Fitting a Minibinder to Carboxymethylenebutenolidase

A surface that mixes oily and charged side chains asks a partner to cover the first kind while replacing the water it strips from the second. The bacterial enzyme carboxymethylenebutenolidase poses this problem across a site of helices and arginine-bearing loops. All structures and binding outcomes here are computed predictions, and none comes from an experiment.

The target: MGDMIRMTMSDGAEIAVYHAKPEGERRGGVVLVQEIFGVTDHIREMADDYASEGYEVLSPALFDREHPGFEAGYSGPDFERAVELARTLHPFDLSLKDTQTCIDALRAKGPVFVVGYCYGGSIAWAAATKLDGVAAASAYYGSMVPAIAEEAAPRVPVIAHFGRYDRGIPMEGVEAVVAKQFPLAEVHIYEAGHGFNSDRRKDYHEPSAELARDRTLTLFRENGG

The starting binder: MDPNKLYAFVFEPDDGTAYVVLRKGGEAVFLKLDDFEEAIAEFDRLAKENPEIIPVLKVGGGI

A model of the two together, with the target as the first chain:
Amino acid sequence: MGDMIRMTMSDGAEIAVYHAKPEGERRGGVVLVQEIFGVTDHIREMADDYASEGYEVLSPALFDREHPGFEAGYSGPDFERAVELARTLHPFDLSLKDTQTCIDALRAKGPVFVVGYCYGGSIAWAAATKLDGVAAASAYYGSMVPAIAEEAAPRVPVIAHFGRYDRGIPMEGVEAVVAKQFPLAEVHIYEAGHGFNSDRRKDYHEPSAELARDRTLTLFRENGG
Amino acid sequence: MDPNKLYAFVFEPDDGTAYVVLRKGGEAVFLKLDDFEEAIAEFDRLAKENPEIIPVLKVGGGI
């Protein structure tokens, strides 16, 4: 089980970060990046899961400047606020800077990996493209991935996981990423919808979640993890 | 995104409803519809009838 700590980001803001200590011998660091809903119980569970595999995990509460302690449900006014924070109030580039700060906090002790879900999936892919100190990244159903991929190639190994039935990420865009044939990217399409990794969501698909997790852990182990 | 331009998006929460979201600068308006099909129909209607609206590639479902 991890704890919420406070960290000072590159702009001087102090935000909450979920910190999970590795079980057993430390394999490396993981920055685990939230969905639009905040550092929720699902995100903390994912962090604890990577910690159980031997990783030291940091999960920054990316929306703390705008809404301290934000955690949301998946419908209604909570959903509206999450979308407002992610798409209108909080800059995507500031999330990348906060991710970089978390990478820097972990990198003195070994390799650092980035994994993220939905909004965080877009951040994880962008981290493989734009940030420093990333050994490998895993990007779950990141809607901005096709657009980011049009602008630049990944500079480190990255695995991306998309659902074929994800109505928010048209397969045309995913196929465009595949067509780029990036030497450092693996792209996998699952028979699942959006958010298939979260057992809190309507589209949870356990076989796809398990396979994506196995592939992610394999990639990290192949890159020093 | 240009803060002086009006963008439209579609989002789908878990309760079976869906939203068309109109965004300009730091402000957003949420138009709640009964389901995803209704939201897509409204999104398309708004884009057709209002040439100043920039319809962004949809990110429904999971955002």

The binder has 63 residues, so higher numbers always belong to the target. Each mutant is made from, and compared with, the best design so far, called the baseline.

Asp14Glu lengthens a binder loop residue that forms a salt bridge with the target's Arg201 and hydrogen bonds with the backbones of Tyr74 and Lys202. The predicted call: worse. Glutamate keeps all these interactions, so the contacts do not explain the loss.

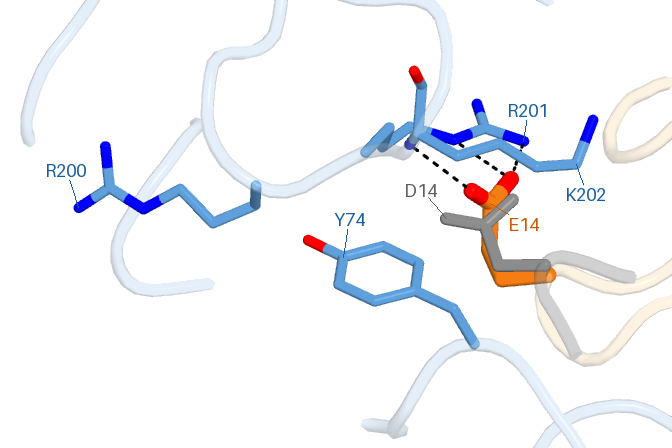
Asp14Glu beside Tyr74, Arg201 and Lys202, with the old side chain gray, the new one orange and target residues blue. Only one of the repeated predictions is pictured each time, with dashes for its possible hydrogen bonds; the description keeps to bonds found in a majority of the models.

Asp14Leu replaces the same partner of Arg201 with a hydrocarbon of similar size. Carrying it, the binder is predicted to be severely impaired relative to the baseline. It cannot be placed reliably on the target, perhaps because leucine offers this basic loop no countercharge.

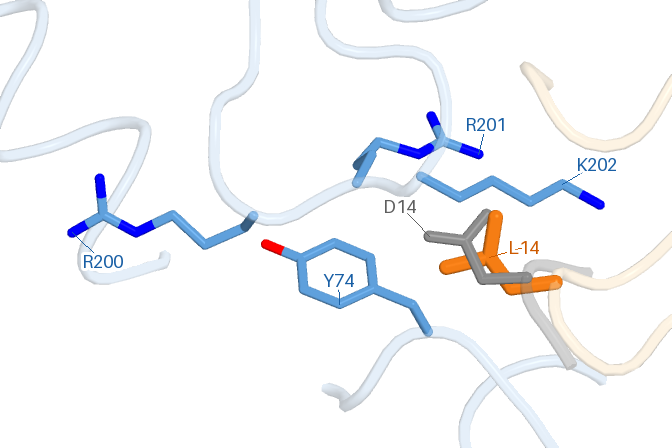
Asp14Leu beside target Tyr74, Arg201 and Lys202.

Leu57Met puts a flexible chain where a binder loop rests on the target's Pro170. The swap leaves predicted affinity about the same. Methionine only grazes the proline, and binder Ile63 loses its backbone hydrogen bond to Ser143, suggesting that neither contact is decisive. Leucine stays.

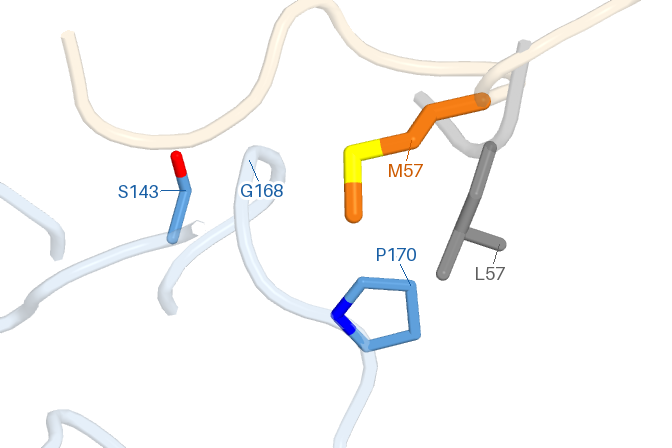
Leu57Met with target Ser143, Gly168 and Pro170.

Phe30Tyr adds a hydroxyl to a ring on the binder's third strand, which lies against Glu80, Val83 and Glu84 of a target helix. It is likely a major setback. Tyrosine retains only Val83, possibly because accommodating the hydroxyl shifts the ring off the glutamates.

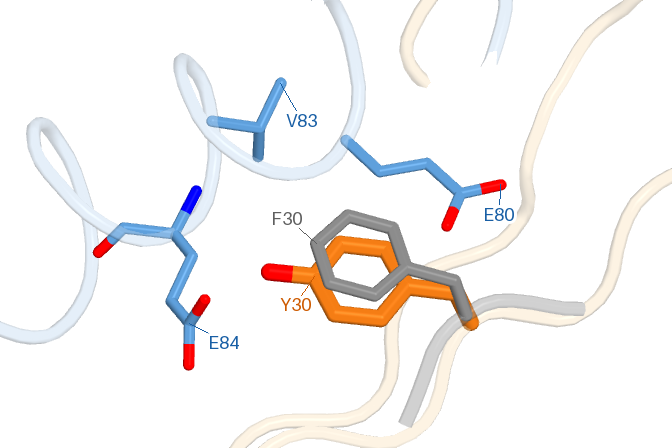
Phe30Tyr with target Glu80, Val83 and Glu84.

Phe30Asn exchanges that helix-facing ring for a small amide. The predicted call: far worse. Asparagine makes no lasting contact, and the binder sits differently. Together, these swaps suggest that the helix prefers a broad, wholly nonpolar face.

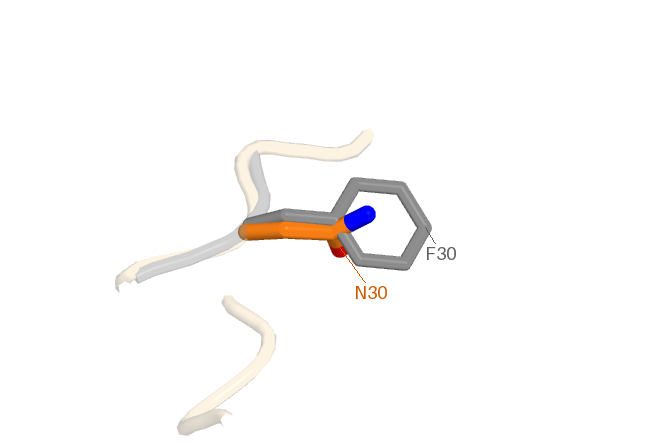
Phe30Asn, with the old binder laid onto the new pose.

The next mutant combines Phe9Tyr, Pro13Leu and Ala28Tyr. In the baseline, Phe9 leans on the target's Arg87, Pro13 meets Ser75 and Phe79, and Ala28 brushes Thr88. With these swaps, modelled binding is greatly impaired. No dependable arrangement emerges. Each swap adds bulk, so crowding is plausible, but none can be blamed individually.

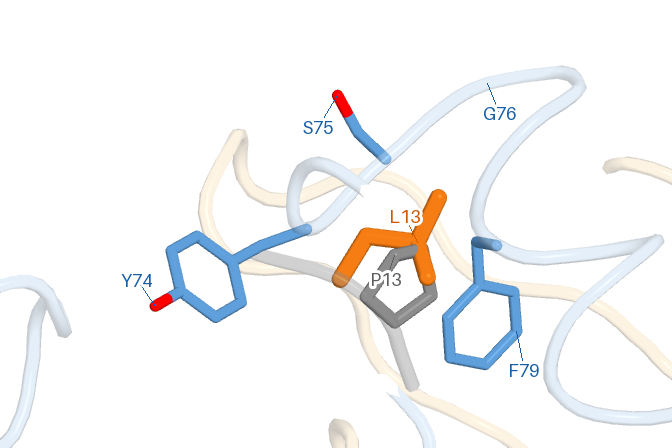
Pro13Leu with target Tyr74, Ser75 and Phe79.

Lys58Glu reverses the charge of a binder loop residue that scarcely reaches the target's Gly168 and Ile169. The mutation essentially spares predicted affinity. Glutamate finds no steady partner, and binder Ile63 loses its hydrogen bond to Ser143. The position seems too peripheral for charge to matter, and the starting design remains the baseline.

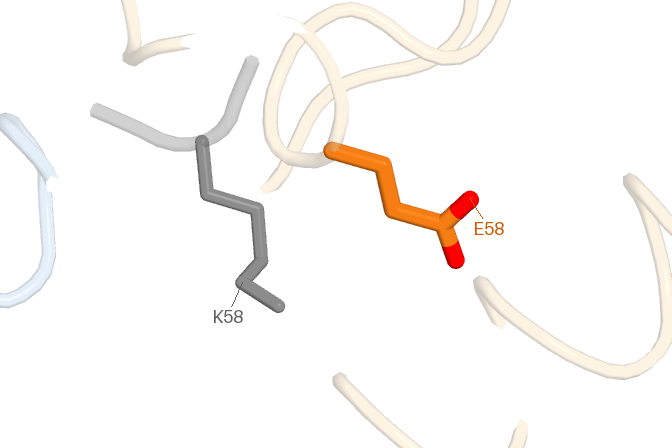
Lys58Glu, with the old binder laid onto the new pose.

Arg23Glu, Gly26Lys and Phe36Leu come together. Arg23, on the binder's second strand, hydrogen-bonds to the backbone of the target's Arg87; loop residue Gly26 skims Thr88 and Leu89; and helical Phe36 lies against Arg167. The set is likely an improvement, and becomes the baseline. Glu23 forms a salt bridge with Arg87 and touches Thr88, Lys26 and Leu36 keep their predecessors' contacts, and binder Val59 gains Arg167. Turning like charges into an opposite pair is a reasonable explanation, although no mutant isolates it.

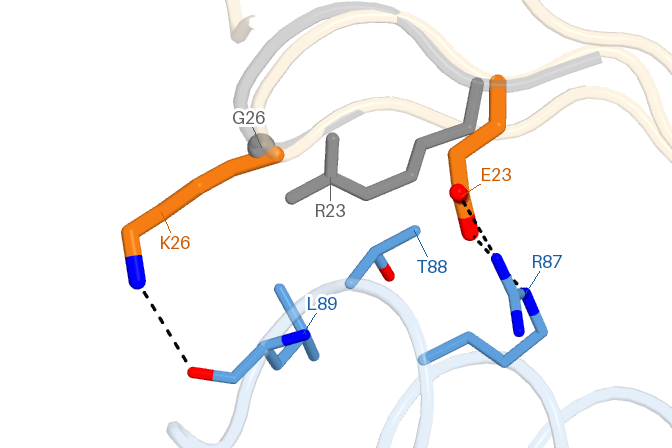
Arg23Glu and Gly26Lys with target Arg87, Thr88 and Leu89.

Phe11Trp, Asp15Leu and Glu23Asp alter, respectively, a first-strand ring touching the target's Phe79, Val83 and Arg87, a loop contact with Ser75, and the new salt bridge. The predicted call: far worse. The binder has no trustworthy placement. An oversized ring, a lost polar group or a shortened acid could each be responsible.

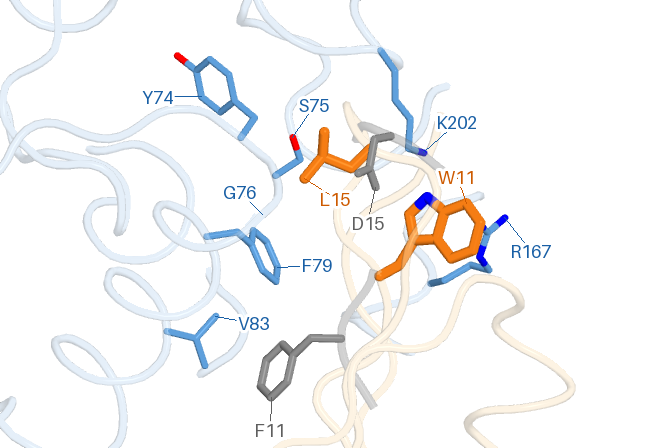
Phe11Trp and Asp15Leu, laid onto the earlier pose, with target Ser75, Phe79 and Val83.

Pro13Ala trims the first-strand residue that meets the target's Ser75 and Phe79. Carrying it, the binder is improved in predicted binding, and the swap is kept. Alanine holds both contacts, while binder Val59 gains Gly168. Removing the proline ring may let the strand relax beside Asp14.

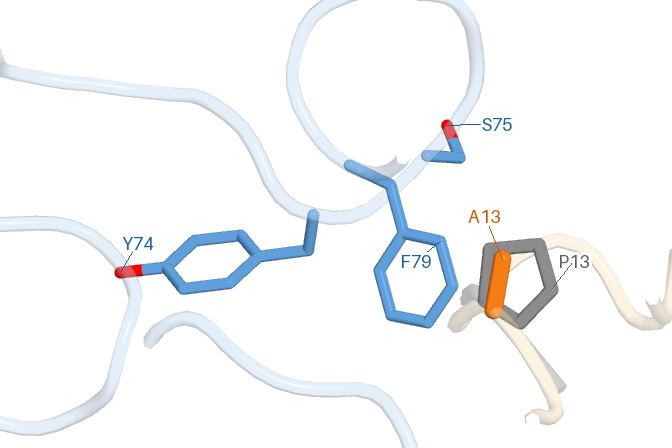
Pro13Ala with target Tyr74, Ser75 and Phe79.

Lys26Leu puts a nonpolar chain on the binder loop that skims the target's Thr88 and Leu89. The mutation leaves computed affinity much as it was, and is not retained. Leucine settles against Leu89, but binder Val59 loses Gly168, so gain and loss may cancel.

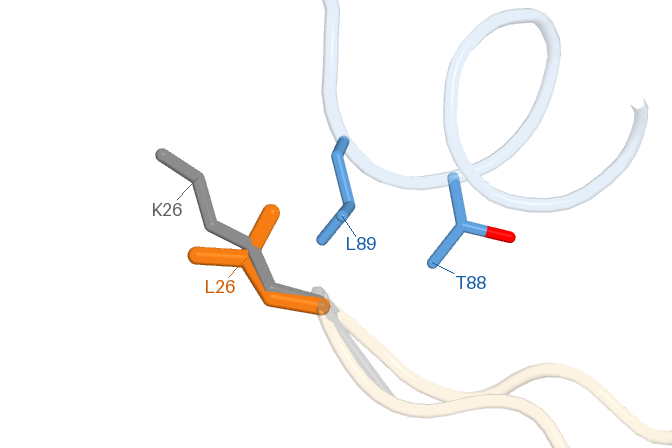
Lys26Leu with target Thr88 and Leu89.

Asp14Leu, Asp15His and Phe30Asp change the binder's partners for Arg201, Ser75 and the helix around Val83. The combination is likely a large setback. No convincing complex results, which fits the earlier results at positions 14 and 30. The new aspartate may also repel the target's Glu80 and Glu84, though the effects cannot be separated.

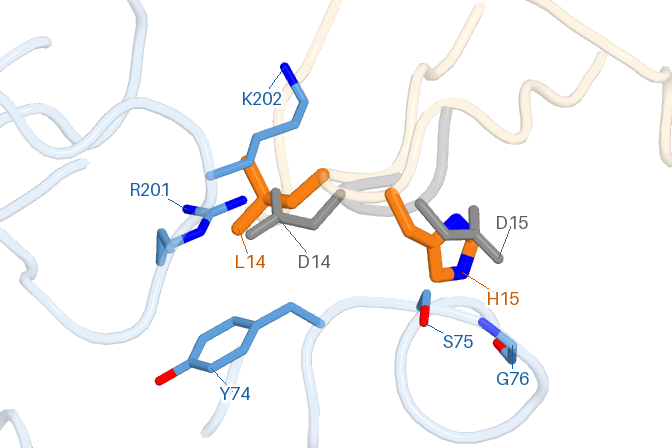
Asp14Leu and Asp15His, laid onto the earlier pose, with target Tyr74, Ser75 and Arg201.

Phe11Val shrinks the side chain lying against the target's Phe79, Val83 and Arg87. The predicted call: better, and valine joins the baseline. It keeps Phe79 and Val83 but releases Arg87. Elsewhere in the binder, Phe9 reaches Val83, Asp15 gains a backbone hydrogen bond with Ser75, and Glu23 shifts its packing from Thr88 to Arg87. A compact residue well suited to strands may let its neighbors fit more closely.

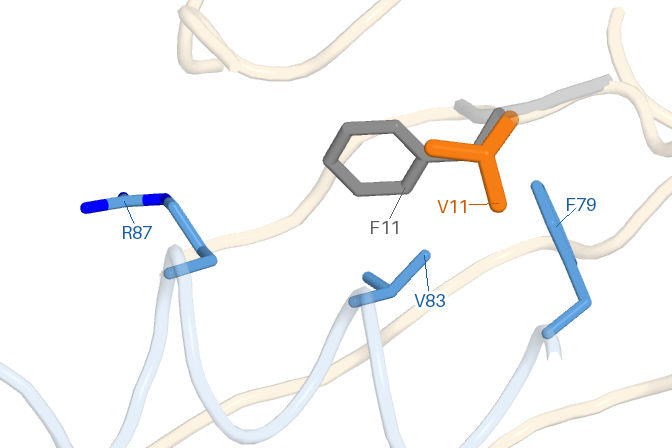
Phe11Val with target Phe79, Val83 and Arg87.

Glu27Lys reverses a charge on the binder's third strand, in glancing contact with the target's Thr88. With this swap, expected binding is essentially unchanged, and the baseline stands. Lysine is just as marginal a contact, which probably explains the indifference, although binder Gly62 loses a backbone hydrogen bond to Ser143.

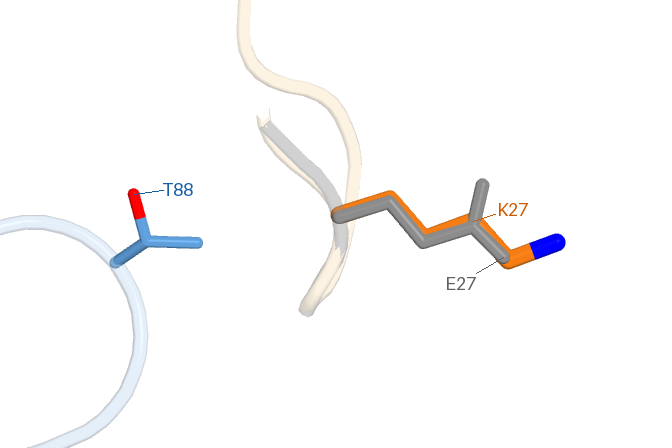
Glu27Lys with target Thr88.

Asp14Phe substitutes an aromatic ring for the acid that engages the target's Tyr74, Arg201 and Lys202. The mutation compromises predicted affinity. The ring touches the target's Phe37, Tyr74 and Arg201, and the backbone bond to Tyr74 survives, but the salt bridge and the Lys202 bond disappear. Binder Glu12 also loses its bridge to Arg167, and Asp15 its bond to Ser75. Added packing apparently cannot repay these polar losses.

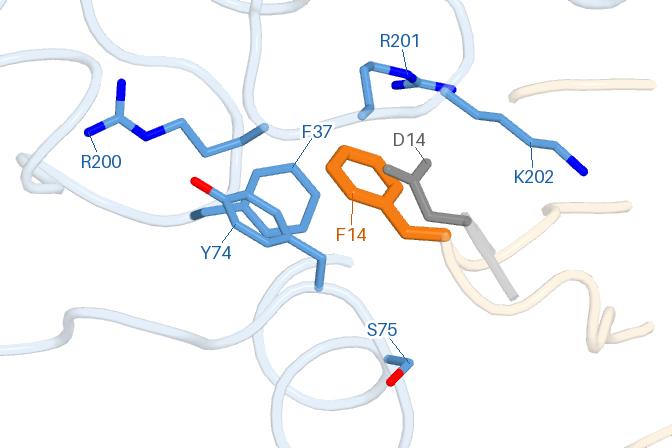
Asp14Phe with target Phe37, Tyr74, Arg201 and Lys202.

The best design of the series carries Phe11Val, Pro13Ala, Arg23Glu, Gly26Lys and Phe36Leu, and is predicted to bind far better than the start.

Its sequence: MDPNKLYAFVVEADDGTAYVVLEKGKEAVFLKLDDLEEAIAEFDRLAKENPEIIPVLKVGGGI

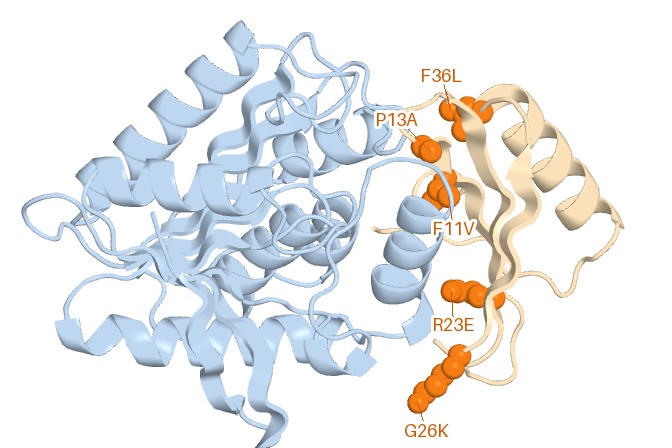
The final complex, with the target pale blue, the binder pale orange and side chains that differ from the start as orange spheres.

The predictions favor a binder that covers the target's Phe79 and Val83 with closely fitted nonpolar side chains: phenylalanine at binder position 30, but compact valine and alanine at 11 and 13. Around this patch they favor acids facing the target's arginines, most clearly Asp14 at Arg201, and less certainly Glu23 at Arg87 and Glu12 at Arg167. Binder positions 26, 27, 57 and 58 tolerate the swaps tried. The changes to avoid are a longer acid or a hydrophobic residue at 14, a polar group at 30 and, more tentatively, added bulk along the first strand.